The binder covers a surface of an Ecp2 effector protein-like domain-containing protein from Xylariales where a helix, several strands and their neighbouring loops come together. Every structure and every effect on binding described here comes from computation, not from measurement.

Target sequence: MYYPNILITLLSSLIYLSLCHAQNNCYGNKSIAGYCTPLTYTDTTSDFSAPPTTSDCQAACAGVNEDAGDWLVDFSTDANGANHSILLYPCGFAVARGEDTPSDARFSLANQDILDLYDESLNRFAGLHDGGVSAEGTMQCGDFEIKWYIQDLSI

Starting design, a 63-residue minibinder: SADEIYDDMMEYLDRYDELLDRGDPEDEEEIEELQKKIKKLAVEYFKAGGDPVLVFLRNPVSR

The predicted pose of the binder on its target:
């Protein structure tokens, strides 16, 4: 009996699985220290009738990886209740003042800070909603507690 | 085409940024209309095969 067909089938399955797992654009470089430390994660997927898909958020992470710089967020020019949207669609990212954050707070945000929020949110929540995912939470950025949002921000 | 949508979106973003830098309260209605146009074009760009575009917008938090 010739066994190369069994070996070829097993190798093909391993390649297929590797291709499915190799495209975590939200991983980034975990050795890079950002400016923020995540505090809370809340699953908000059920708040939306058409939440982003996991594939949508991987595309958003690819977009974040293409960007070359850090972000300076300055709330002093923002209207009350405003947020800063950094990515709108298909799986957007935004930040806002926390509960006790001064109205004129300023802080830096690295691409890896954003990617880490996407990565953990997908890891926690994406399997719970038939492929949809949206999240929000808080993080500490220097002296400030900051709210963050991962959702479709085109609506 | 996706290239035409991208060019239109960038033109609206340039105007949006200009108005924000001026800080004139009389521009608030135009700023809101520009946000709507940019959001619509971001969706159209992605659907036409464009990559997600990082844009810097102010929004009320809806959720």
């Amino acid at each position: 009996m010739y066994y190369p067909n069994i070996l070829i089938t097993l190798l093909s399955s391993l390649i297929y699985l590797s291709l499915c797992h190799a495209q975590n654009n939200c991983y980034g470089n975990k050795s890079i220290a950002g400016y923020c430390t995540p505090l809370t994660y809340t699953d908000t997927t059920s708040d939306f009738s058409a939440p982003p898909t996991t594939s949508d958020c991987q595309a958003a992470c690819a977009g974040v990886n293409e960007d070359a710089g850090d972000w300076l967020v300055d709330f002093s020019t923002d209207a009350n209740g405003a947020n800063h949207s950094i990515l709108l669609y298909p799986c957007g990212f935004a930040v806002a003042r926390g509960e006790d954050t001064p109205s004129d707070a300023r802080f830096s945000l690295a691409n890896q800070d954003i990617l880490d929020l996407y990565d953990e949110s997908l890891n926690r929540f994406a399997g719970l909603h038939d492929g949809g995912v949206s999240a929000e939470g808080t993080m500490q950025c220097g002296d400030f507690e900051i709210k963050w949002y991962i959702q479709d921000l085109s609506i | 085409s996706a290239d035409e949508i991208y060019d239109d979106m960038m033109e609206y973003l340039d105007r949006y940024d200009e108005l924000l830098d001026r800080g004139d309260p009389e521009d608030e209605e135009e700023i809101e209309e520009l946000q709507k146009k940019i959001k619509k074009l971001a969706v159209e760009y992605f659907k036409a095969g464009g990559d997600p575009v990082l844009v810097f917008l102010r929004n009320p938090v809806s959720r």

At the start, Lys39, Ala42, Val43 and Phe46 of the binder's second helix rest against the target loop formed by Leu88, Tyr89 and Pro90. In the binder's C-terminal loop, Pro52 and Leu54 lie on the target helix, while Val55 and Leu57 form backbone hydrogen bonds with target strand residues Ile86 and Ser85, respectively.

## Candidate 1: N59S and R63N

With N59S and R63N together, the design ranks far lower than the start. Both sit in the binder's terminal loop, where Asn59 only grazes target Ala82 and Asn83, and Arg63 has no lasting partner. The candidate cannot be placed reliably on the target, and those sparse contacts do not reveal which substitution is responsible.

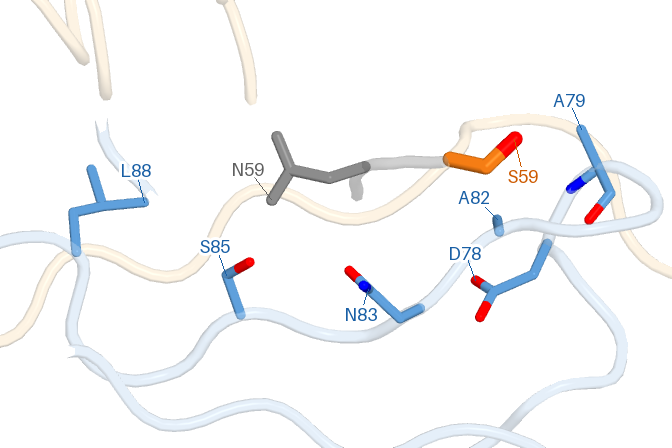
N59S overlaid on the earlier pose, with the old side chain gray, the new one orange and target residues, including Ala82 and Asn83, blue. Dashes in these pictures mark polar contacts in a single prediction; the description keeps to bonds found in a majority of the models.

## Candidate 2: K39Y

K39Y is predicted to impair binding severely. Lys39, in the binder's second helix, lies against target Leu88 and Ser154, whereas the tyrosine version has no dependable binding mode. A rigid ring may fit poorly where a slender, flexible chain can adapt.

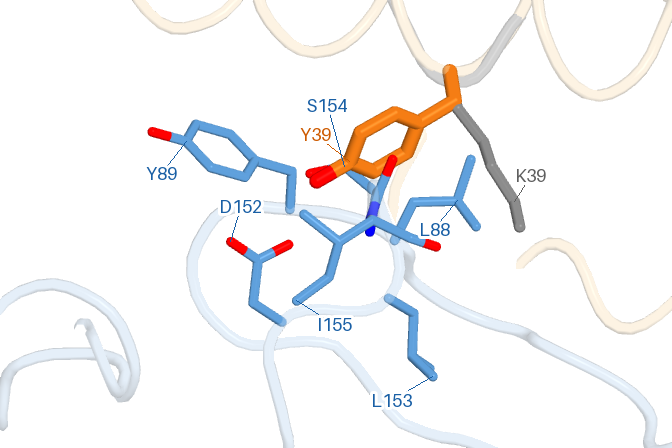
K39Y superimposed on the earlier pose, near target Leu88, Tyr89 and Ser154.

## Candidate 3: L57F

L57F gives a poorer predicted binder than the start. The binder's loop residue Leu57 pairs its backbone with target Ser85 and leans on target Leu88. With phenylalanine the placement is uncertain, perhaps because the larger ring is hard to accommodate while that backbone bond holds.

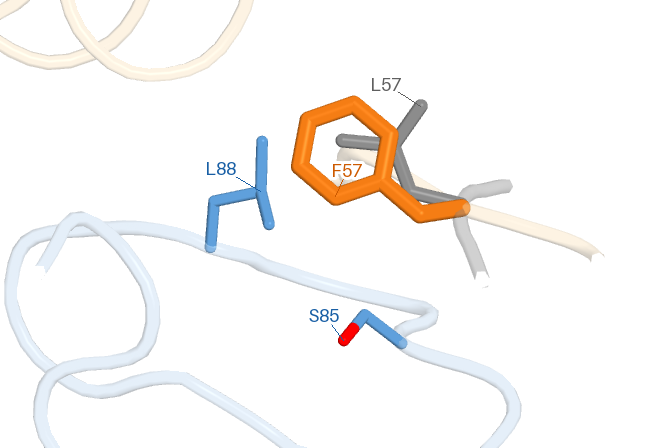
L57F laid onto the earlier pose, beside target Ser85 and Leu88.

## Candidate 4: P60S

P60S is predicted to improve binding. Pro60 in the binder's loop has no consistent contact, while serine brushes target Asn83, and binder Phe46 now also reaches target Ala59. Replacing proline frees the backbone and supplies an amide hydrogen, which may help the loop settle on the target. This candidate becomes the current lead.

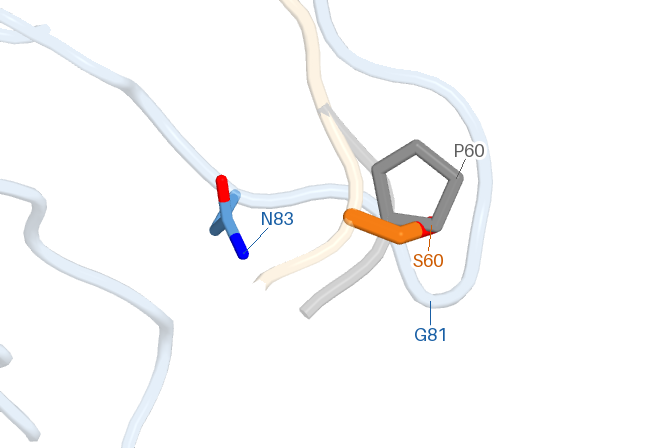
P60S with target Gly81 and Asn83.

## Candidate 5: V61P

Adding V61P to the current lead is predicted to be strongly deleterious. Val61 of the binder's loop rests on target Asn83 and Tyr149, but the proline candidate yields no trustworthy arrangement. Proline may restrict the backbone in a way this stretch tolerates poorly.

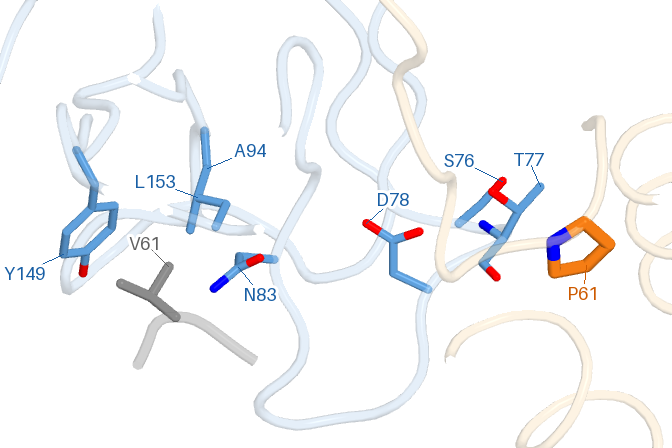
V61P overlaid on the earlier pose, among target residues including Asn83 and Tyr149.

## Candidate 6: F46L

F46L ranks far below the current lead. From the binder's second helix, Phe46 spans target Ala59, Tyr89 and Pro90, and with leucine the complex is no longer modelled with confidence. Hydrophobicity alone seems insufficient here, possibly because a flat aromatic face suits the target's tyrosine and proline rings.

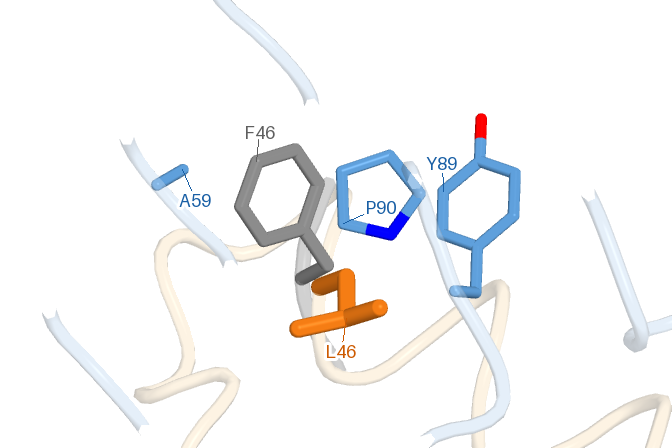
F46L laid onto the earlier pose, with target Ala59, Tyr89 and Pro90.

## Candidate 7: V43W and L54I

Combining V43W and L54I makes a much poorer predicted binder. The binder's helical Val43 touches target Tyr89, and its loop residue Leu54 nestles among target Val64, Asp67, Trp71, Ile86 and Leu87. The new contacts are uncertain. Either tryptophan's bulk or isoleucine's branching near the backbone could spoil the fit, and their effects cannot be separated.

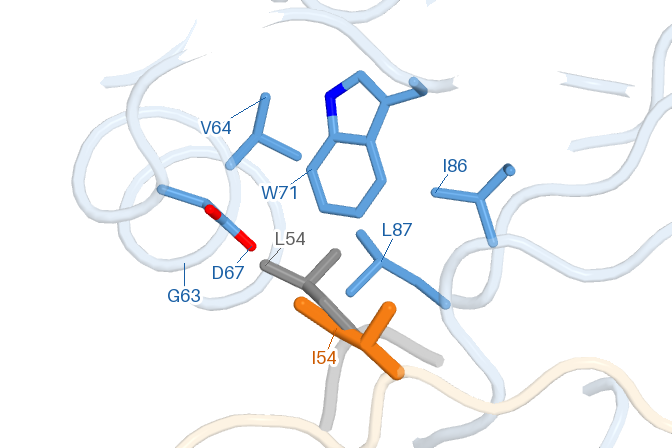
L54I among target residues including Val64, Trp71, Ile86 and Leu87.

## Candidate 8: V53F and R58E

The loop substitutions V53F and R58E are together predicted to impair binding. Binder Val53 skims target Ile86 and Leu87, and phenylalanine adds only glancing contact with target Leu88 and Tyr89. Binder Arg58 lies against target Asp78, whereas glutamate just grazes target Asn83 and His84. Binder Val61 also leaves target Asn83, although binder Asp51 no longer crowds the like-charged target Glu66. Repulsion between the new glutamate and target Asp78 is plausible, but neither substitution is tested alone.

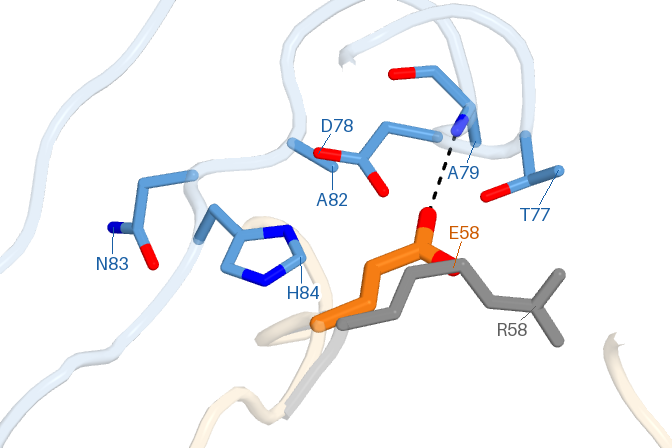
R58E near target Thr77, Asp78, Asn83 and His84.

## Candidate 9: N59G

N59G is predicted to be highly deleterious. In the current lead, the binder's loop residue Asn59 hydrogen-bonds to target Asn83 through its backbone and also bonds to target Ser85. The glycine candidate has no reliable placement. Losing the polar side chain and loosening the backbone probably undermine this network.

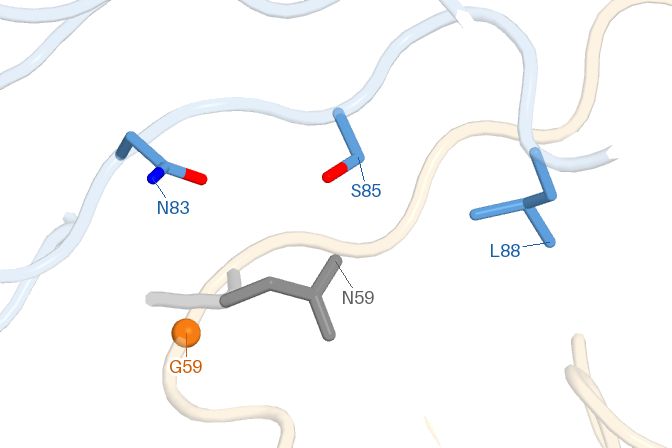
N59G superimposed on the earlier pose, with target Asn83, Ser85 and Leu88.

## Candidate 10: R58Y

With R58Y, the design ranks far lower. Arg58 in the binder's loop contacts target Asp78, and no convincing complex emerges with tyrosine. A long, positively charged side chain appears to suit this acidic neighbour, a reading that also fits the earlier glutamate candidate.

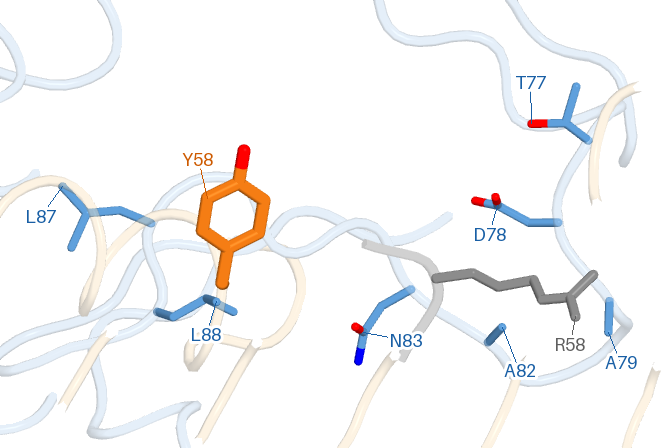
R58Y overlaid on the earlier pose, near target Thr77, Asp78 and Asn83.

## Candidate 11: F46Y

F46Y is predicted to improve binding greatly. On the binder's second helix, tyrosine keeps phenylalanine's contacts with target Tyr89 and Pro90 but not the one with target Ala59. It preserves the aromatic ring and adds a hydroxyl, yet no new hydrogen bond appears, so the contacts leave the gain unexplained. The current lead now carries F46Y and P60S.

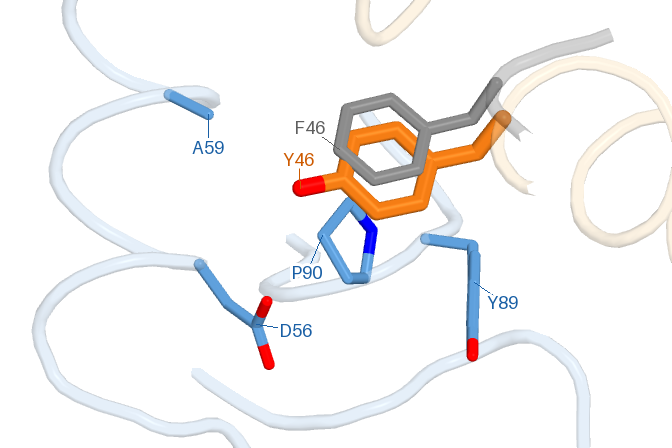
F46Y with target Asp56, Ala59, Tyr89 and Pro90.

## Candidate 12: V61P with Tyr46 present

On this new background, V61P again gives a much poorer predicted binder. Neither valine nor proline holds a steady contact here, but further back in the loop, binder Phe56 loses target Val73 and His84. This suggests that proline acts through the shape of the loop more than through a local contact.

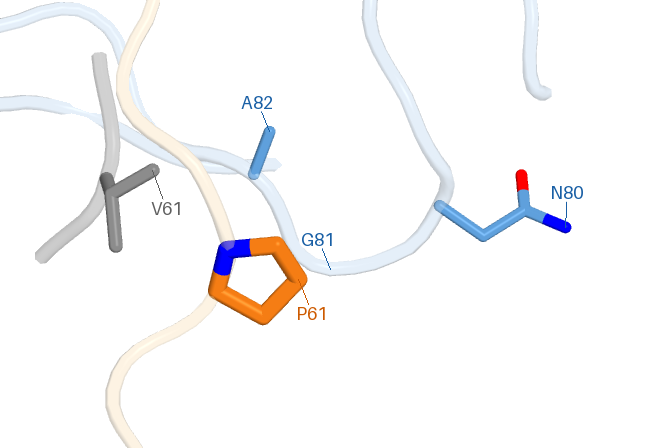
V61P near target Asn80, Gly81 and Ala82, with the old binder laid onto the new pose.

## Candidate 13: D51K and F56N

D51K and F56N, both in the binder's loop, together rank higher than the current lead. Asp51 sits close to the like-charged target Glu66, whereas lysine lies against it and forms a salt bridge. Phe56 contacts target Trp71, Val73, His84 and Ile86; the smaller asparagine keeps Trp71 and hydrogen-bonds to His84. Binder Tyr46 also gains target Ala59. Either substitution could account for the improvement, and both are carried forward.

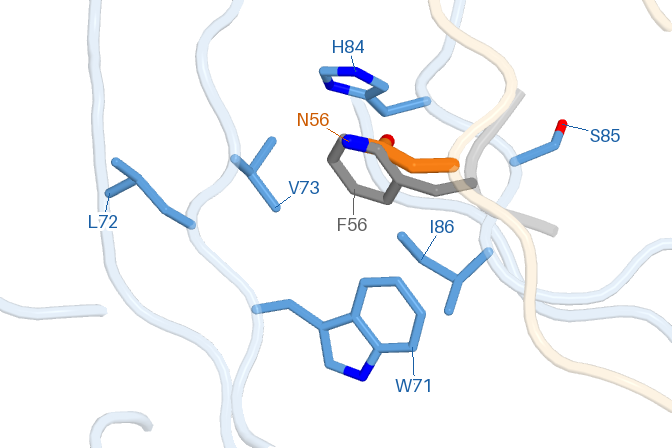
F56N beside target Trp71, Val73, His84 and Ile86.

## Candidate 14: S60K

S60K is predicted to impair binding sharply. In the current lead, binder Ser60 rests on target Asn83, pairs with its backbone and hydrogen-bonds to target Ser85. Lysine merely brushes target Gly81 and Asn83, and binder Asn59 loses its bonds to target Asp78 and Ala79. A new salt bridge from binder Arg58 to target Asp78 and a bond from binder Asn59 to target Ser85 apparently do not compensate.

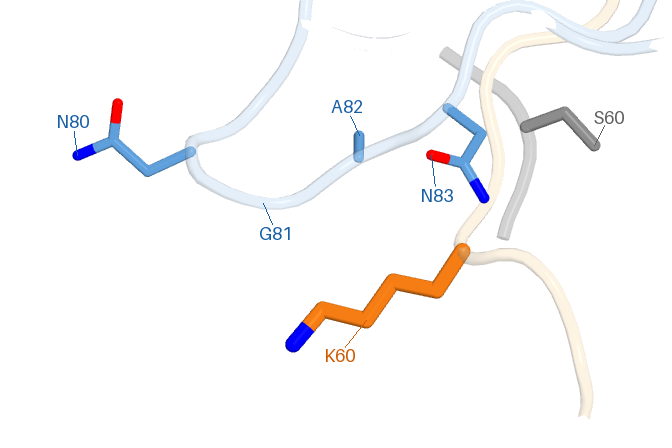
S60K near target Gly81 and Asn83, with the old binder overlaid on the new pose.

## Candidate 15: K51I

K51I is predicted to be neutral, and the current lead keeps lysine. Isoleucine at this loop position still touches target Glu66 but cannot form the salt bridge. Meanwhile, binder Ser60 trades packing against target Asn83 for a hydrogen bond to its backbone. The salt bridge thus seems dispensable, and avoiding a negative charge here may matter more.

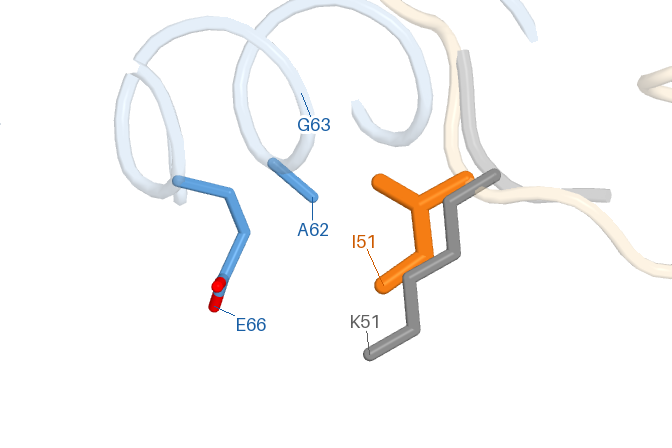
K51I with target Ala62, Gly63 and Glu66.

## Candidate 16: Y46R

Y46R ranks far lower than the current lead. Arginine still reaches target Tyr89 and Pro90 from the binder's helix, but gives up tyrosine's contact with target Ala59. Binder Lys39, Val43 and Pro52 lose target Ser154, Tyr89 and Ala59, respectively, although binder Pro52 and Asn56 gain contacts elsewhere. Taken with the leucine result, this suggests that an aromatic ring helps seat the helix.

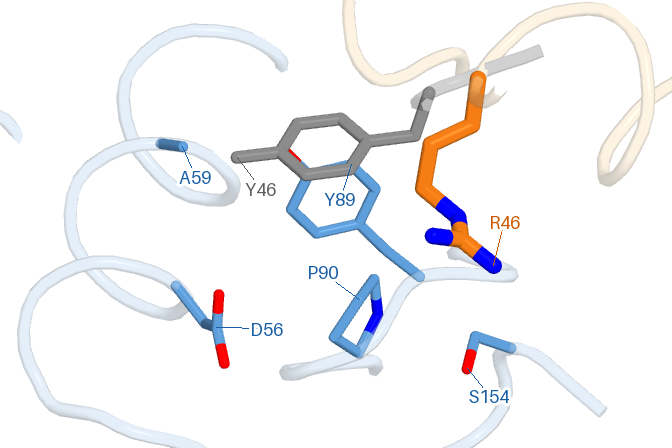
Y46R among target Asp56, Ala59, Tyr89, Pro90 and Ser154.

## Candidate 17: S60F

S60F is a poorer predicted binder. Phenylalanine lies on target Gly81 and Ala82 in place of serine's hydrogen bonds to target Asn83 and Ser85, and binder Asn59 detaches from target Asp78 and Ala79. Binder Arg58 gains target Asp78 and binder Ser62 bonds to target Gln151, but the new contacts seem worth less than the polar network they replace.

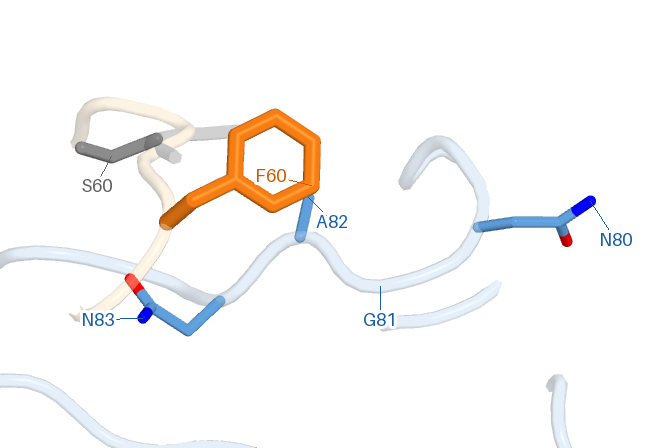
S60F beside target Gly81 and Ala82, with the old binder laid onto the new pose.

## Candidate 18: S60H

S60H is predicted to be deleterious. Histidine only skims the target loop from Asn80 to Asn83, making neither of serine's hydrogen bonds, and binder Arg58 loses its bond to target Thr77. Polarity alone appears inadequate, so serine's small size probably matters too.

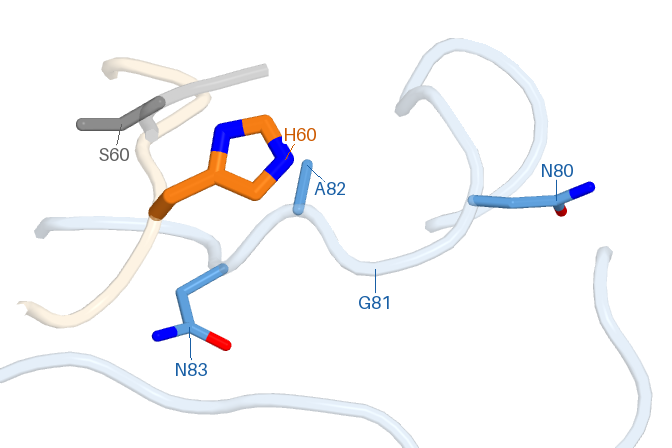
S60H along target Asn80 to Asn83, with the old binder superimposed on the new pose.

## Candidate 19: S60P and V61P

Together, S60P and V61P rank lower than the current lead. Binder Pro60 lacks serine's bonds to target Asn83 and Ser85 and just grazes target Ala79. Binder Pro61 rests on that same alanine, replacing valine's faint contact with target Ile155. Binder Asn59 again loses target Asp78 and Ala79. Adjacent prolines plausibly redirect the loop, though their individual shares are unclear.

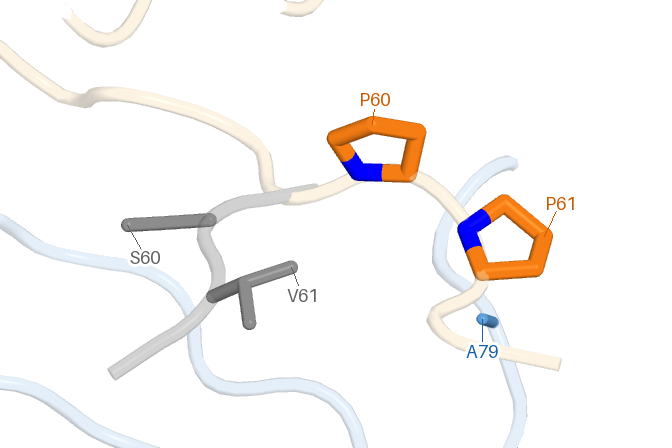
S60P and V61P near target Ala79, with the old binder laid onto the new pose.

## The final lead and what the target favors

The best design is candidate 13, which carries F46Y, D51K, F56N and P60S. It ranks far higher than the start, and its interface is modelled with confidence.

Final sequence: SADEIYDDMMEYLDRYDELLDRGDPEDEEEIEELQKKIKKLAVEYYKAGGKPVLVNLRNSVSR

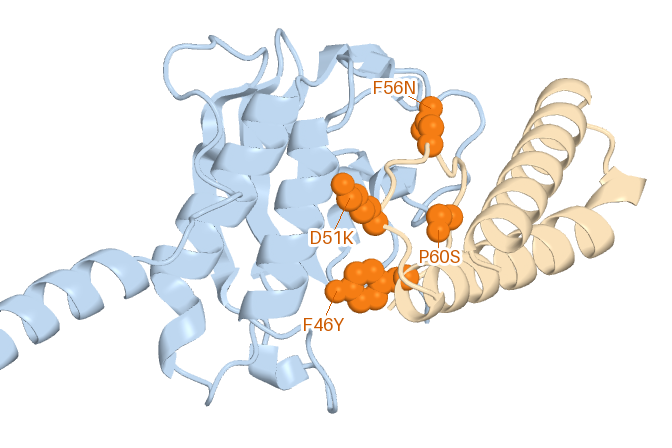
The whole final complex, with the target pale blue, the binder pale orange and side chains that differ from the start as orange spheres.

On the binder's second helix, the predictions favor an aromatic residue at position 46 against target Tyr89 and Pro90, with tyrosine well ahead of phenylalanine and both leucine and arginine faring badly. Binder Lys39, Ala42 and Val43 complete this face. Candidates with large rings at 39 or 43 rank far lower, although position 43 is changed only together with 54.

In the binder's loop, the favored design keeps Pro52 and Leu54 against the target helix and strand, with Val55 and Leu57 paired to the strand's backbone. Leucine is preferred to phenylalanine at 57. Near target Glu66, lysine and isoleucine serve about equally at binder position 51, and an acidic residue is probably best avoided. Asparagine at 56 offers a hydrogen bond to target His84, though its own contribution is not isolated.

Toward the binder's C-terminus, the predictions favor Arg58, Asn59 and a small, polar Ser60, which together hydrogen-bond to target Thr77, Asp78, Ala79, Asn83 and Ser85. They disfavor tyrosine and possibly glutamate at 58, glycine at 59, large side chains at 60, and proline at either 60 or 61.